# Nanobody substitutions against an SgcJ/EcaC family oxidoreductase

The target is an SgcJ/EcaC family oxidoreductase from Alphaproteobacteria.

Target sequence: MSAQEDIAKANAEFGAAFAAGNAEGVANCYTENGWFMVPGAPTLKGREAITAGFQGLMDSGITAAALKTDELEDLGDTAIETGEYILYAGDDIADQGRFMVNWKNIYGKWYLHRDIINSTVAAAE

Starting nanobody sequence: QVQLVESGGGSVQPGESLRLSCQASGRTISDFFMAWYRQAPGKQRELVARITTDDSAYYGDSAWGRFTISRDNTRNTVYLQMTSLNVEDTAVYYCNGVDFDAEKDGYVVQYWGRGTQVTVSS

Folding the sequences together gives this model.
């Protein structure tokens, strides 16, 4: 399995946990000291903060996240992914944009270590 | 212009199987996320299954373990194989495509088919 294939499966696991309303499951896709950085808010550091952040999104009506890898640079036990994301509220797109993720391979499993998103909705026009 | 056309709907009895197809035209779907949604009368439209550009699949709770989404990029078609159907599966099933490259700079465009009726009754 290439890093690209393994990270695609990790992204699918992320999406599945999100769709299930499982904020802790989403946060467990990150390293124990992972960061999630969103526009206009302080960085969420660690799984506990990341869980609360995703729970807040879910409570606000976001029901799913979909992730598309555009490029992956495999650096061995780390990787750099750039891609595009969608946040759904039911069948509506509530947010969309780009992301960059630094991945870590820990004991054969890939985790999001540093995750930053850049929404394209508000900047478009 | 992208068009999505569903087929394969119909009436079946509980426990039977059905395969839905969604034929895309106007663009190839290799860069699309494709999905099936369904809507029963009086209900909100809900995700049944989604397949990514690299063929990773996601399933809604009601479909998990019974339905399989697949795609054939050479036929420009996505499929939903449904097994062990029950009366709660009665709905209009909609094909959905999200085109990450329809506009520039990371914007997406969402396309919907007109739907195909699936009816499960004894």

None of these binders has been made or assayed, so all structures and effects on binding are predictions.

1. The first candidate makes T53D+Y107K+V108L+Q110Y in the starting binder, the initial reference. T53 in CDR2 rests on target K68. In CDR3, Y107, V108 and Q110 meet target T120, I86 and I93 respectively, and V108 has a backbone hydrogen bond to target Q96. The result is a large predicted loss, with no reliable binding position. Four contact residues change together, so none can be singled out.

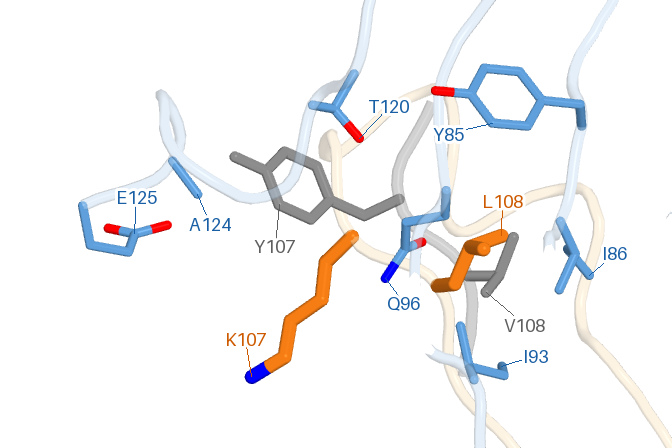
Binder V108L and Y107K near target I86, Q96 and T120, with old side chains gray, new ones orange and target residues blue. These views use one predicted model apiece and draw its polar contacts as dashes; a bond that most other predictions lack is treated as absent in the text.

2. R50V+D54E+S56T+Y107R alters CDR2 and CDR3. Binder R50 lies against target Y88, D54 grazes target A8, S56 has no steady partner, and Y107 meets target T120. The candidate ranks far higher and becomes the reference. V50 keeps the contact with target Y88, while E54 brushes target T69, T56 target A12, and R107 target Q96 and V121. The binder shifts, bringing F33 onto target I86 and framework L47 onto target Y88. At target D91, binder R45 trades its salt bridge for a hydrogen bond to the backbone, and binder W112 loses contact. A compact valine may let the aromatic ring of target Y88 settle closer, though its effect is not isolated.

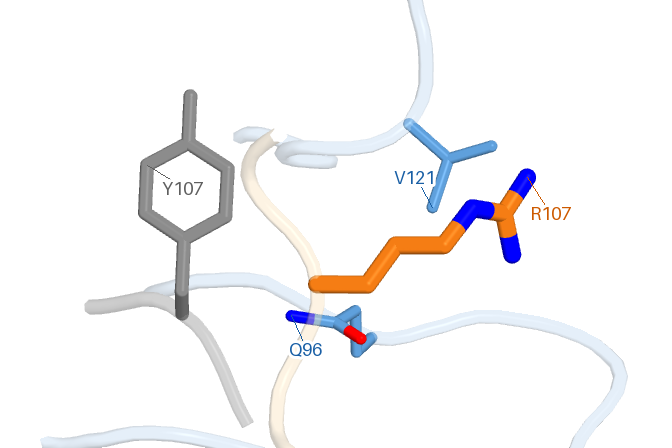
Overlay of binder Y107R beside target Q96 and V121.

3. T52L+T53W enlarges two CDR2 threonines: T52 skims target A66 and L67, and T53 sits against target K68. Predicted affinity falls sharply, and the reference stays. The binder cannot be placed with confidence, perhaps because there is too little room beside this target strand for the larger side chains.

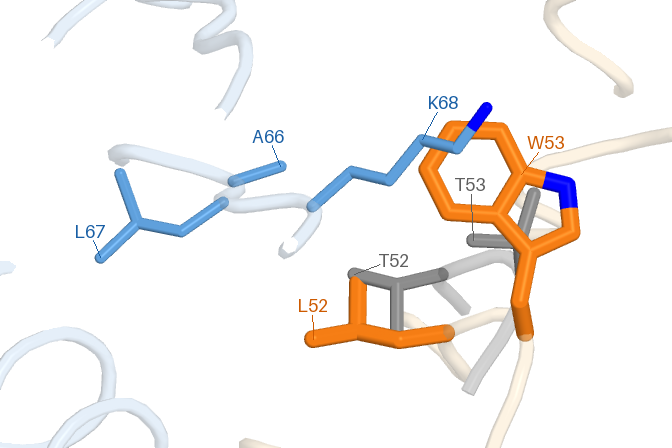
Binder T53W and T52L with target A66, L67 and K68.

4. F33Y+Y58F adds a hydroxyl to one ring and removes it from another. F33 in CDR1 covers target A66, L67, K68 and I86, while Y58 in CDR2 contacts target G15 and A66. The pair is predicted to be severely damaging and is dropped. No dependable complex emerges. Burying a hydroxyl in a largely nonpolar patch could be costly, but Y58F may also contribute.

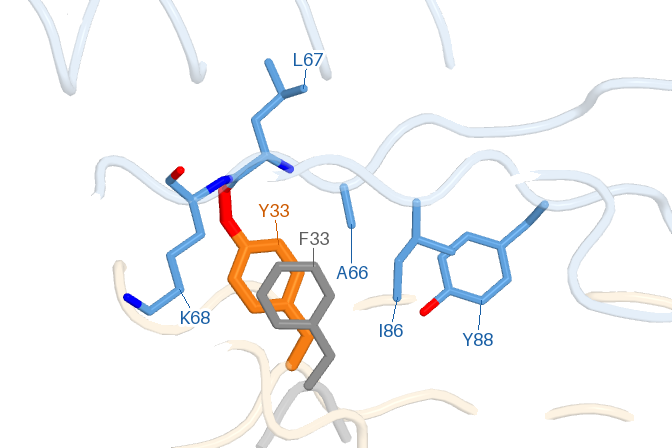
Binder F33Y among target A66, L67, K68, I86 and Y88.

5. In T52R+Y58N, the outgoing T52 lightly touches target A66 and L67, and Y58 leans on target G15 and A66. This candidate ranks far lower than the reference, and its placement is uncertain. Arginine may crowd the strand, while asparagine offers less packing surface than a ring.

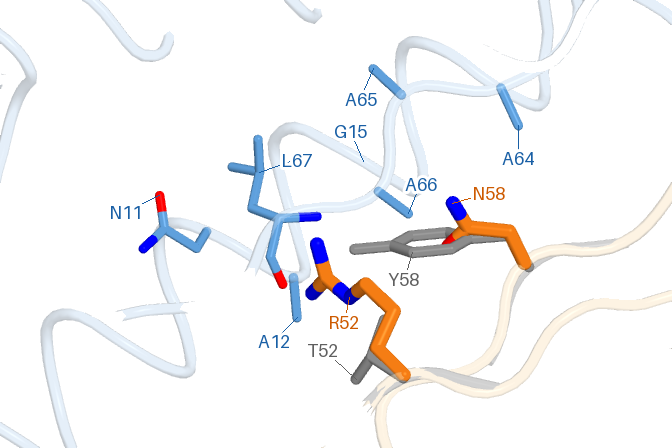
Overlay of binder Y58N and T52R near target G15, A66 and L67.

6. D31N+R107K neutralizes CDR1 D31, which has no lasting contact, and replaces R107, which grazes target Q96 and V121. Predicted affinity rises, and both substitutions are carried forward. N31 now brushes target K68, and K107 packs more fully against target Q96 and V121. Lysine's slimmer end may fit there better than arginine's broad guanidinium, although either substitution could account for the gain.

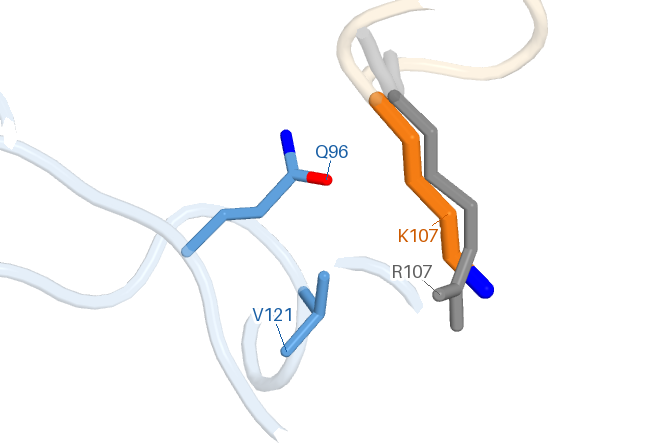
Binder R107K next to target Q96 and V121.

7. E54H+G106H introduces two histidines. Binder E54 by now hydrogen-bonds to the backbone of target T69, and G106 in CDR3 just reaches target Q96 and T120. A large predicted loss leaves the reference unchanged. The interface is unresolved. Histidine may fail to reproduce the glutamate's hydrogen bond, or the loop may need glycine's flexibility.

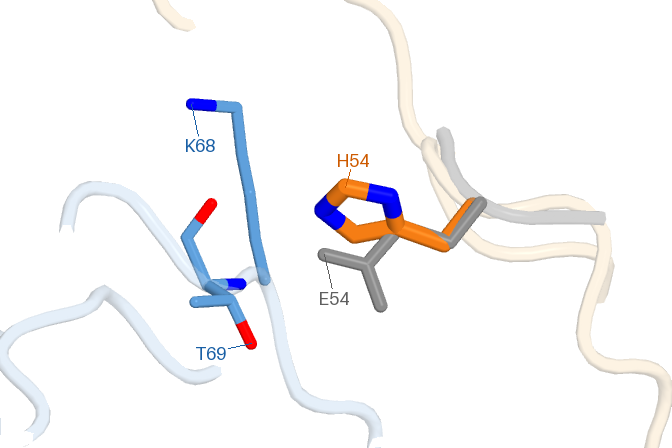
Overlay of binder E54H beside target K68 and T69.

8. F33M+T53Q changes two residues lying against target K68, with F33 also spanning target A66, L67 and I86. The candidate is predicted to bind much more weakly and is set aside. It finds no convincing orientation. Flexible chains may be poor replacements for a flat ring and a short, branched threonine.

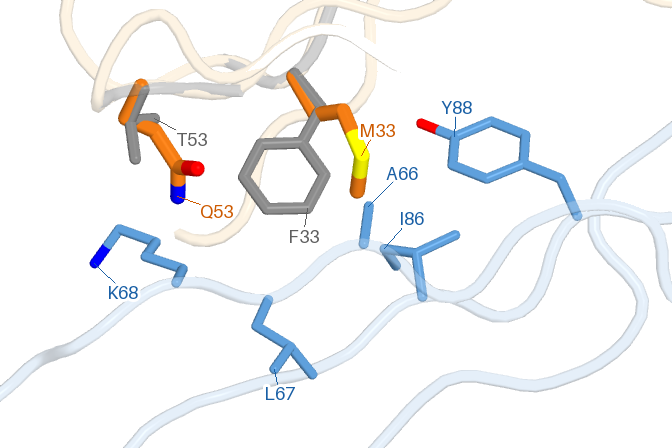
Overlay of binder F33M and T53Q near target A66, K68 and I86.

9. K107G+Q110E acts on CDR3, where K107 rests on target Q96 and V121, and Q110 contacts target I93 and hydrogen-bonds to target D92. Predicted affinity falls steeply, so neither is kept. The new contacts cannot be assigned. Plausibly, glycine gives up the lysine's packing, and glutamate is repelled by target D92.

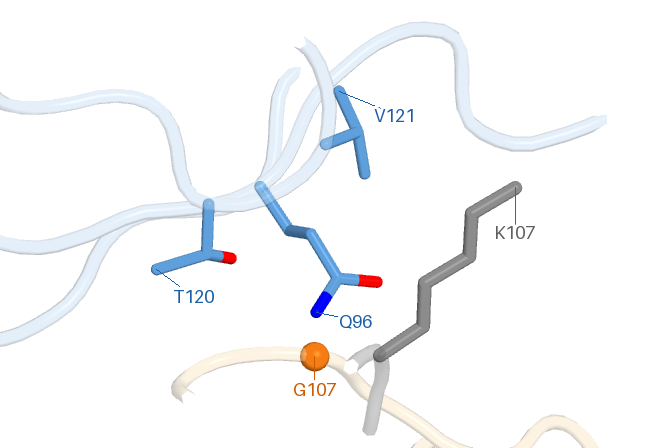
Overlay of binder K107G with target Q96, T120 and V121.

10. F33S+F100I replaces two rings that share target K68 and I86. F33 also covers target A66 and L67, and F100 in CDR3 reaches target E84. The candidate ranks far below the reference, without a trustworthy bound structure. The smaller side chains probably leave this strand surface poorly covered.

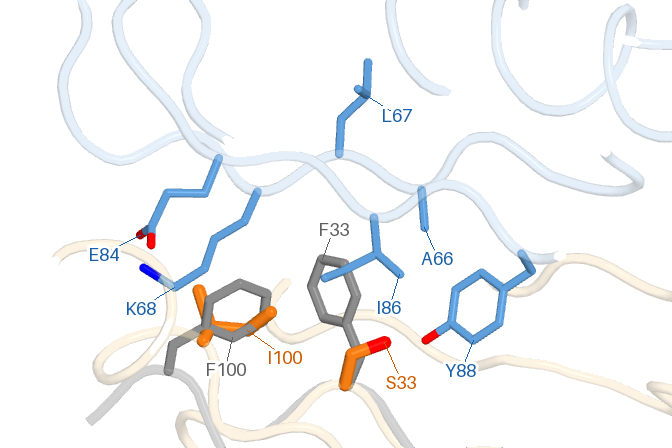
Overlay of binder F33S and F100I around target K68, E84 and I86.

11. T56I+Y59N+V98I+F100V spans two loops. In CDR2, T56 sits on target A12 and Y59 grazes target A19. In CDR3, V98 meets target I86, and F100 meets target K68, E84 and I86. The set is predicted to be highly damaging and is discarded. Its binding geometry is unclear. Losing the F100 ring is a possible cause shared with candidate 10, but neither tests it alone.

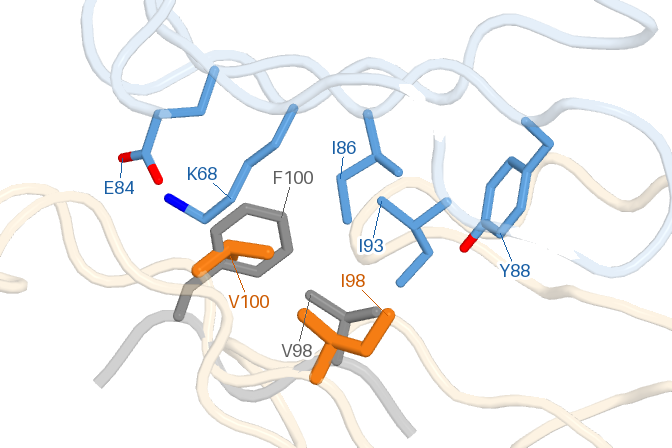
Binder V98I and F100V near target K68, E84, I86 and Y88.

12. V50I+V98F+F100I+G106R redistributes bulk over the target's strands. V50 contacts target Y88, V98 target I86, and F100 target K68, E84 and I86, while G106 skims target Q96 and T120. The predicted loss is large, and the reference holds. No credible arrangement appears, suggesting that a ring at binder position 98 cannot stand in for F100, at least in this combination.

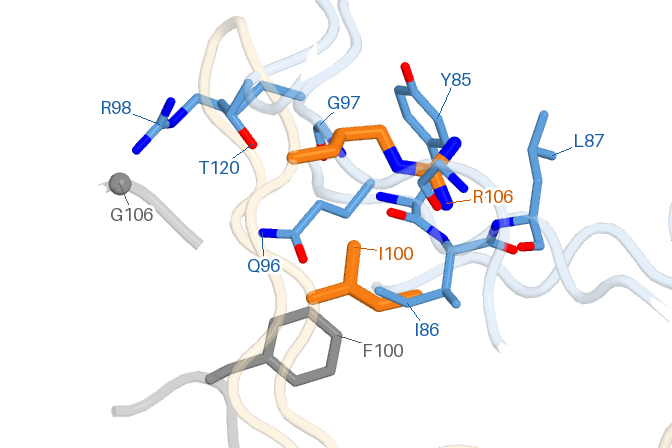
Overlay of binder F100I and G106R near target I86, Q96 and T120.

13. T53Q+E54L+T56L+K107N replaces four polar residues. T53 rests on target K68, E54 hydrogen-bonds to the target T69 backbone, T56 meets target A12, and K107 lies along target Q96 and V121. The candidate is predicted to bind far more weakly than the reference, and its position is undetermined. Leucine's side chain cannot hydrogen-bond as E54 does, which may be part of the cost.

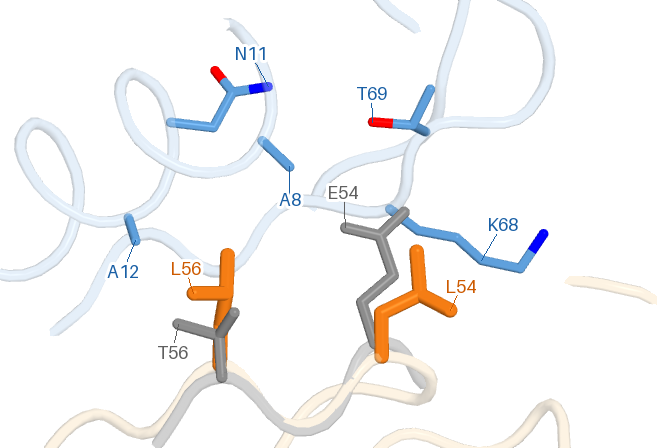
Overlay of binder T56L and E54L near target A8, A12 and T69.

14. A35M+T52A+Y58P+G106F involves all three CDRs. Y58 now covers target G15, A16, A19 and A66. The other contacts are faint: A35 with target Y88, T52 with target A66 and L67, and G106 with target Q96 and T120. The candidate ranks far lower and is not retained. The binder sits differently, with M35 on target M100, A52 grazing target M37, and F106 against target R98, with which it forms a backbone hydrogen bond. P58 has no steady partner, so losing the hold on the target helix may encourage the move.

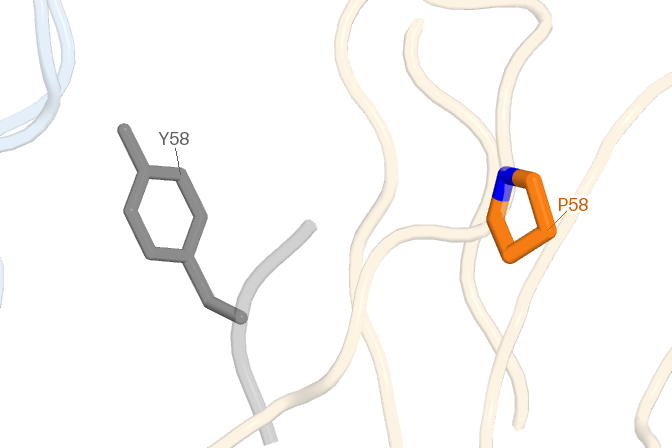
Overlay of binder Y58P, with no target residue near enough to draw.

15. Y58D+E103R replaces Y58, lying on target G15, A16, A19 and A66, and reverses the charge of CDR3 E103, which has no regular contact. The candidate is predicted to bind more tightly and becomes the reference. D58 stays against target G15 and A19 and hydrogen-bonds to the target A16 backbone, while R103 forms a salt bridge with target E84. Swapping a like charge for an opposite one plausibly helps, as may the new bond to the helix, but their shares are unknown.

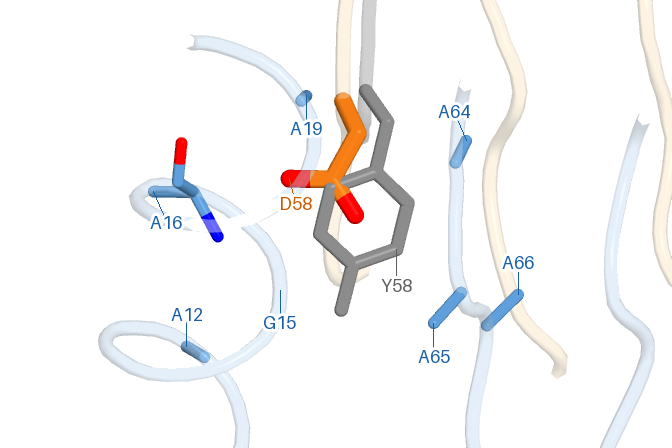
Binder Y58D beside target G15, A16, A19 and A66.

16. F33K+T56R adds positive charges where F33 covers target A66, L67, K68 and I86 and T56 meets target A12. Predicted affinity falls far below the reference's, with no well-defined complex. Lysine probably sacrifices ring packing while bringing a like charge near target K68, and arginine may crowd the helix.

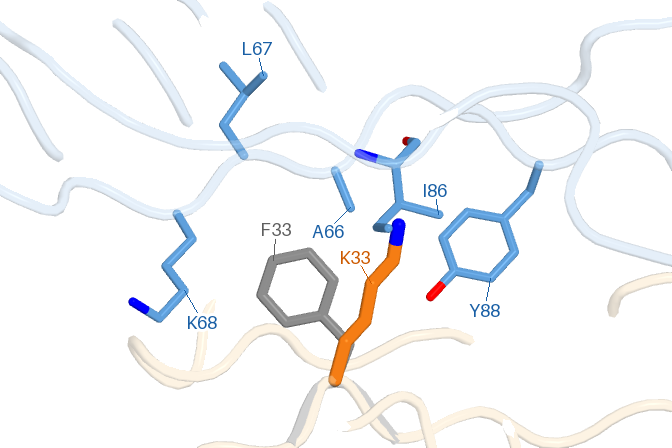
Overlay of binder F33K among target A66, L67, K68 and I86.

17. F33Y+D58E makes two conservative changes. F33 lies over target A66, L67, K68 and I86, and D58 contacts target G15, A19 and the A16 backbone. The pair brings a large predicted loss and is dropped. Its contacts cannot be read reliably. F33Y also appears in candidate 4, which casts suspicion on the hydroxyl, yet both candidates change binder position 58 too.

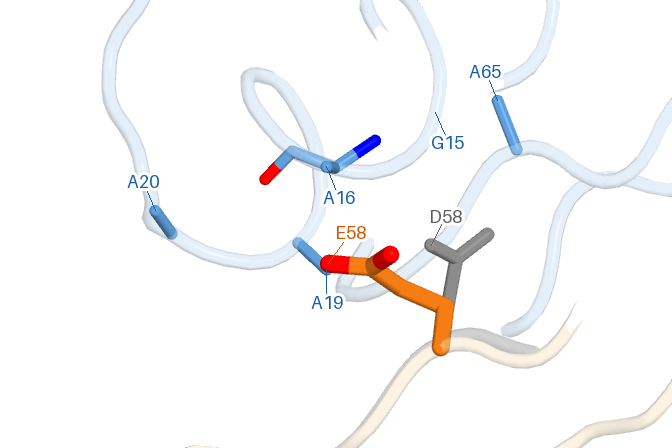
Overlay of binder D58E beside target G15, A16 and A19.

18. T52R+R103K+K107R+V108F enlarges two residues and exchanges two basic ones. T52 brushes target A66 and L67, R103 pairs with target E84, K107 contacts target Q96 and V121, and V108 has a backbone hydrogen bond to target Q96. The candidate ranks far lower, and the reference stands. No binding mode is clear. Crowding at binder position 52 would fit candidates 3 and 5, though the other substitutions may matter as much.

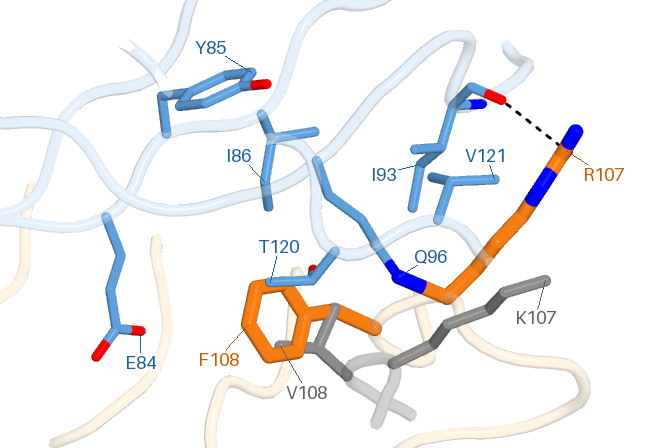
Binder V108F and K107R near target I86, I93, Q96 and V121.

The best design is candidate 15, which carries D31N+R50V+D54E+S56T+Y58D+E103R+Y107K. It ranks far higher than the start, and its interface is predicted with confidence.

Final sequence: QVQLVESGGGSVQPGESLRLSCQASGRTISNFFMAWYRQAPGKQRELVAVITTEDTADYGDSAWGRFTISRDNTRNTVYLQMTSLNVEDTAVYYCNGVDFDARKDGKVVQYWGRGTQVTVSS

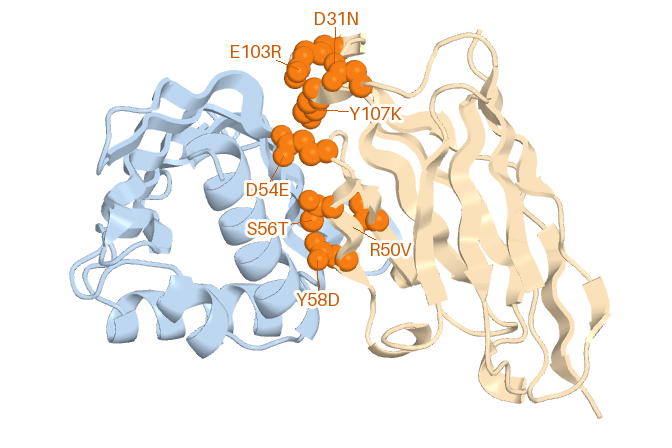
The final complex, with the target pale blue, the binder pale orange and side chains that differ from the start as orange spheres.

The predictions favor a nonpolar center over the target's strands: phenylalanines at binder positions 33 and 100 around target K68 and I86, and compact V50 with L47 against target Y88. In CDR2 they favor small threonines at 52, 53 and 56, with E54 and D58 hydrogen-bonding to the target backbone at T69 and A16.

In CDR3, the favored design has R103 opposite target E84, K107 along target Q96 and V121, V108 making a backbone hydrogen bond to target Q96, and neutral Q110 beside target D92 and I93. Framework Y37 and R45 hold target D91, and the L47 backbone bonds to that of target G90.

The predictions argue against replacing either phenylalanine, adding bulk at binder positions 52, 53 or 106, putting proline at 58, or placing an acid beside target D92. Every candidate combines substitutions, so these preferences for individual positions remain inferences.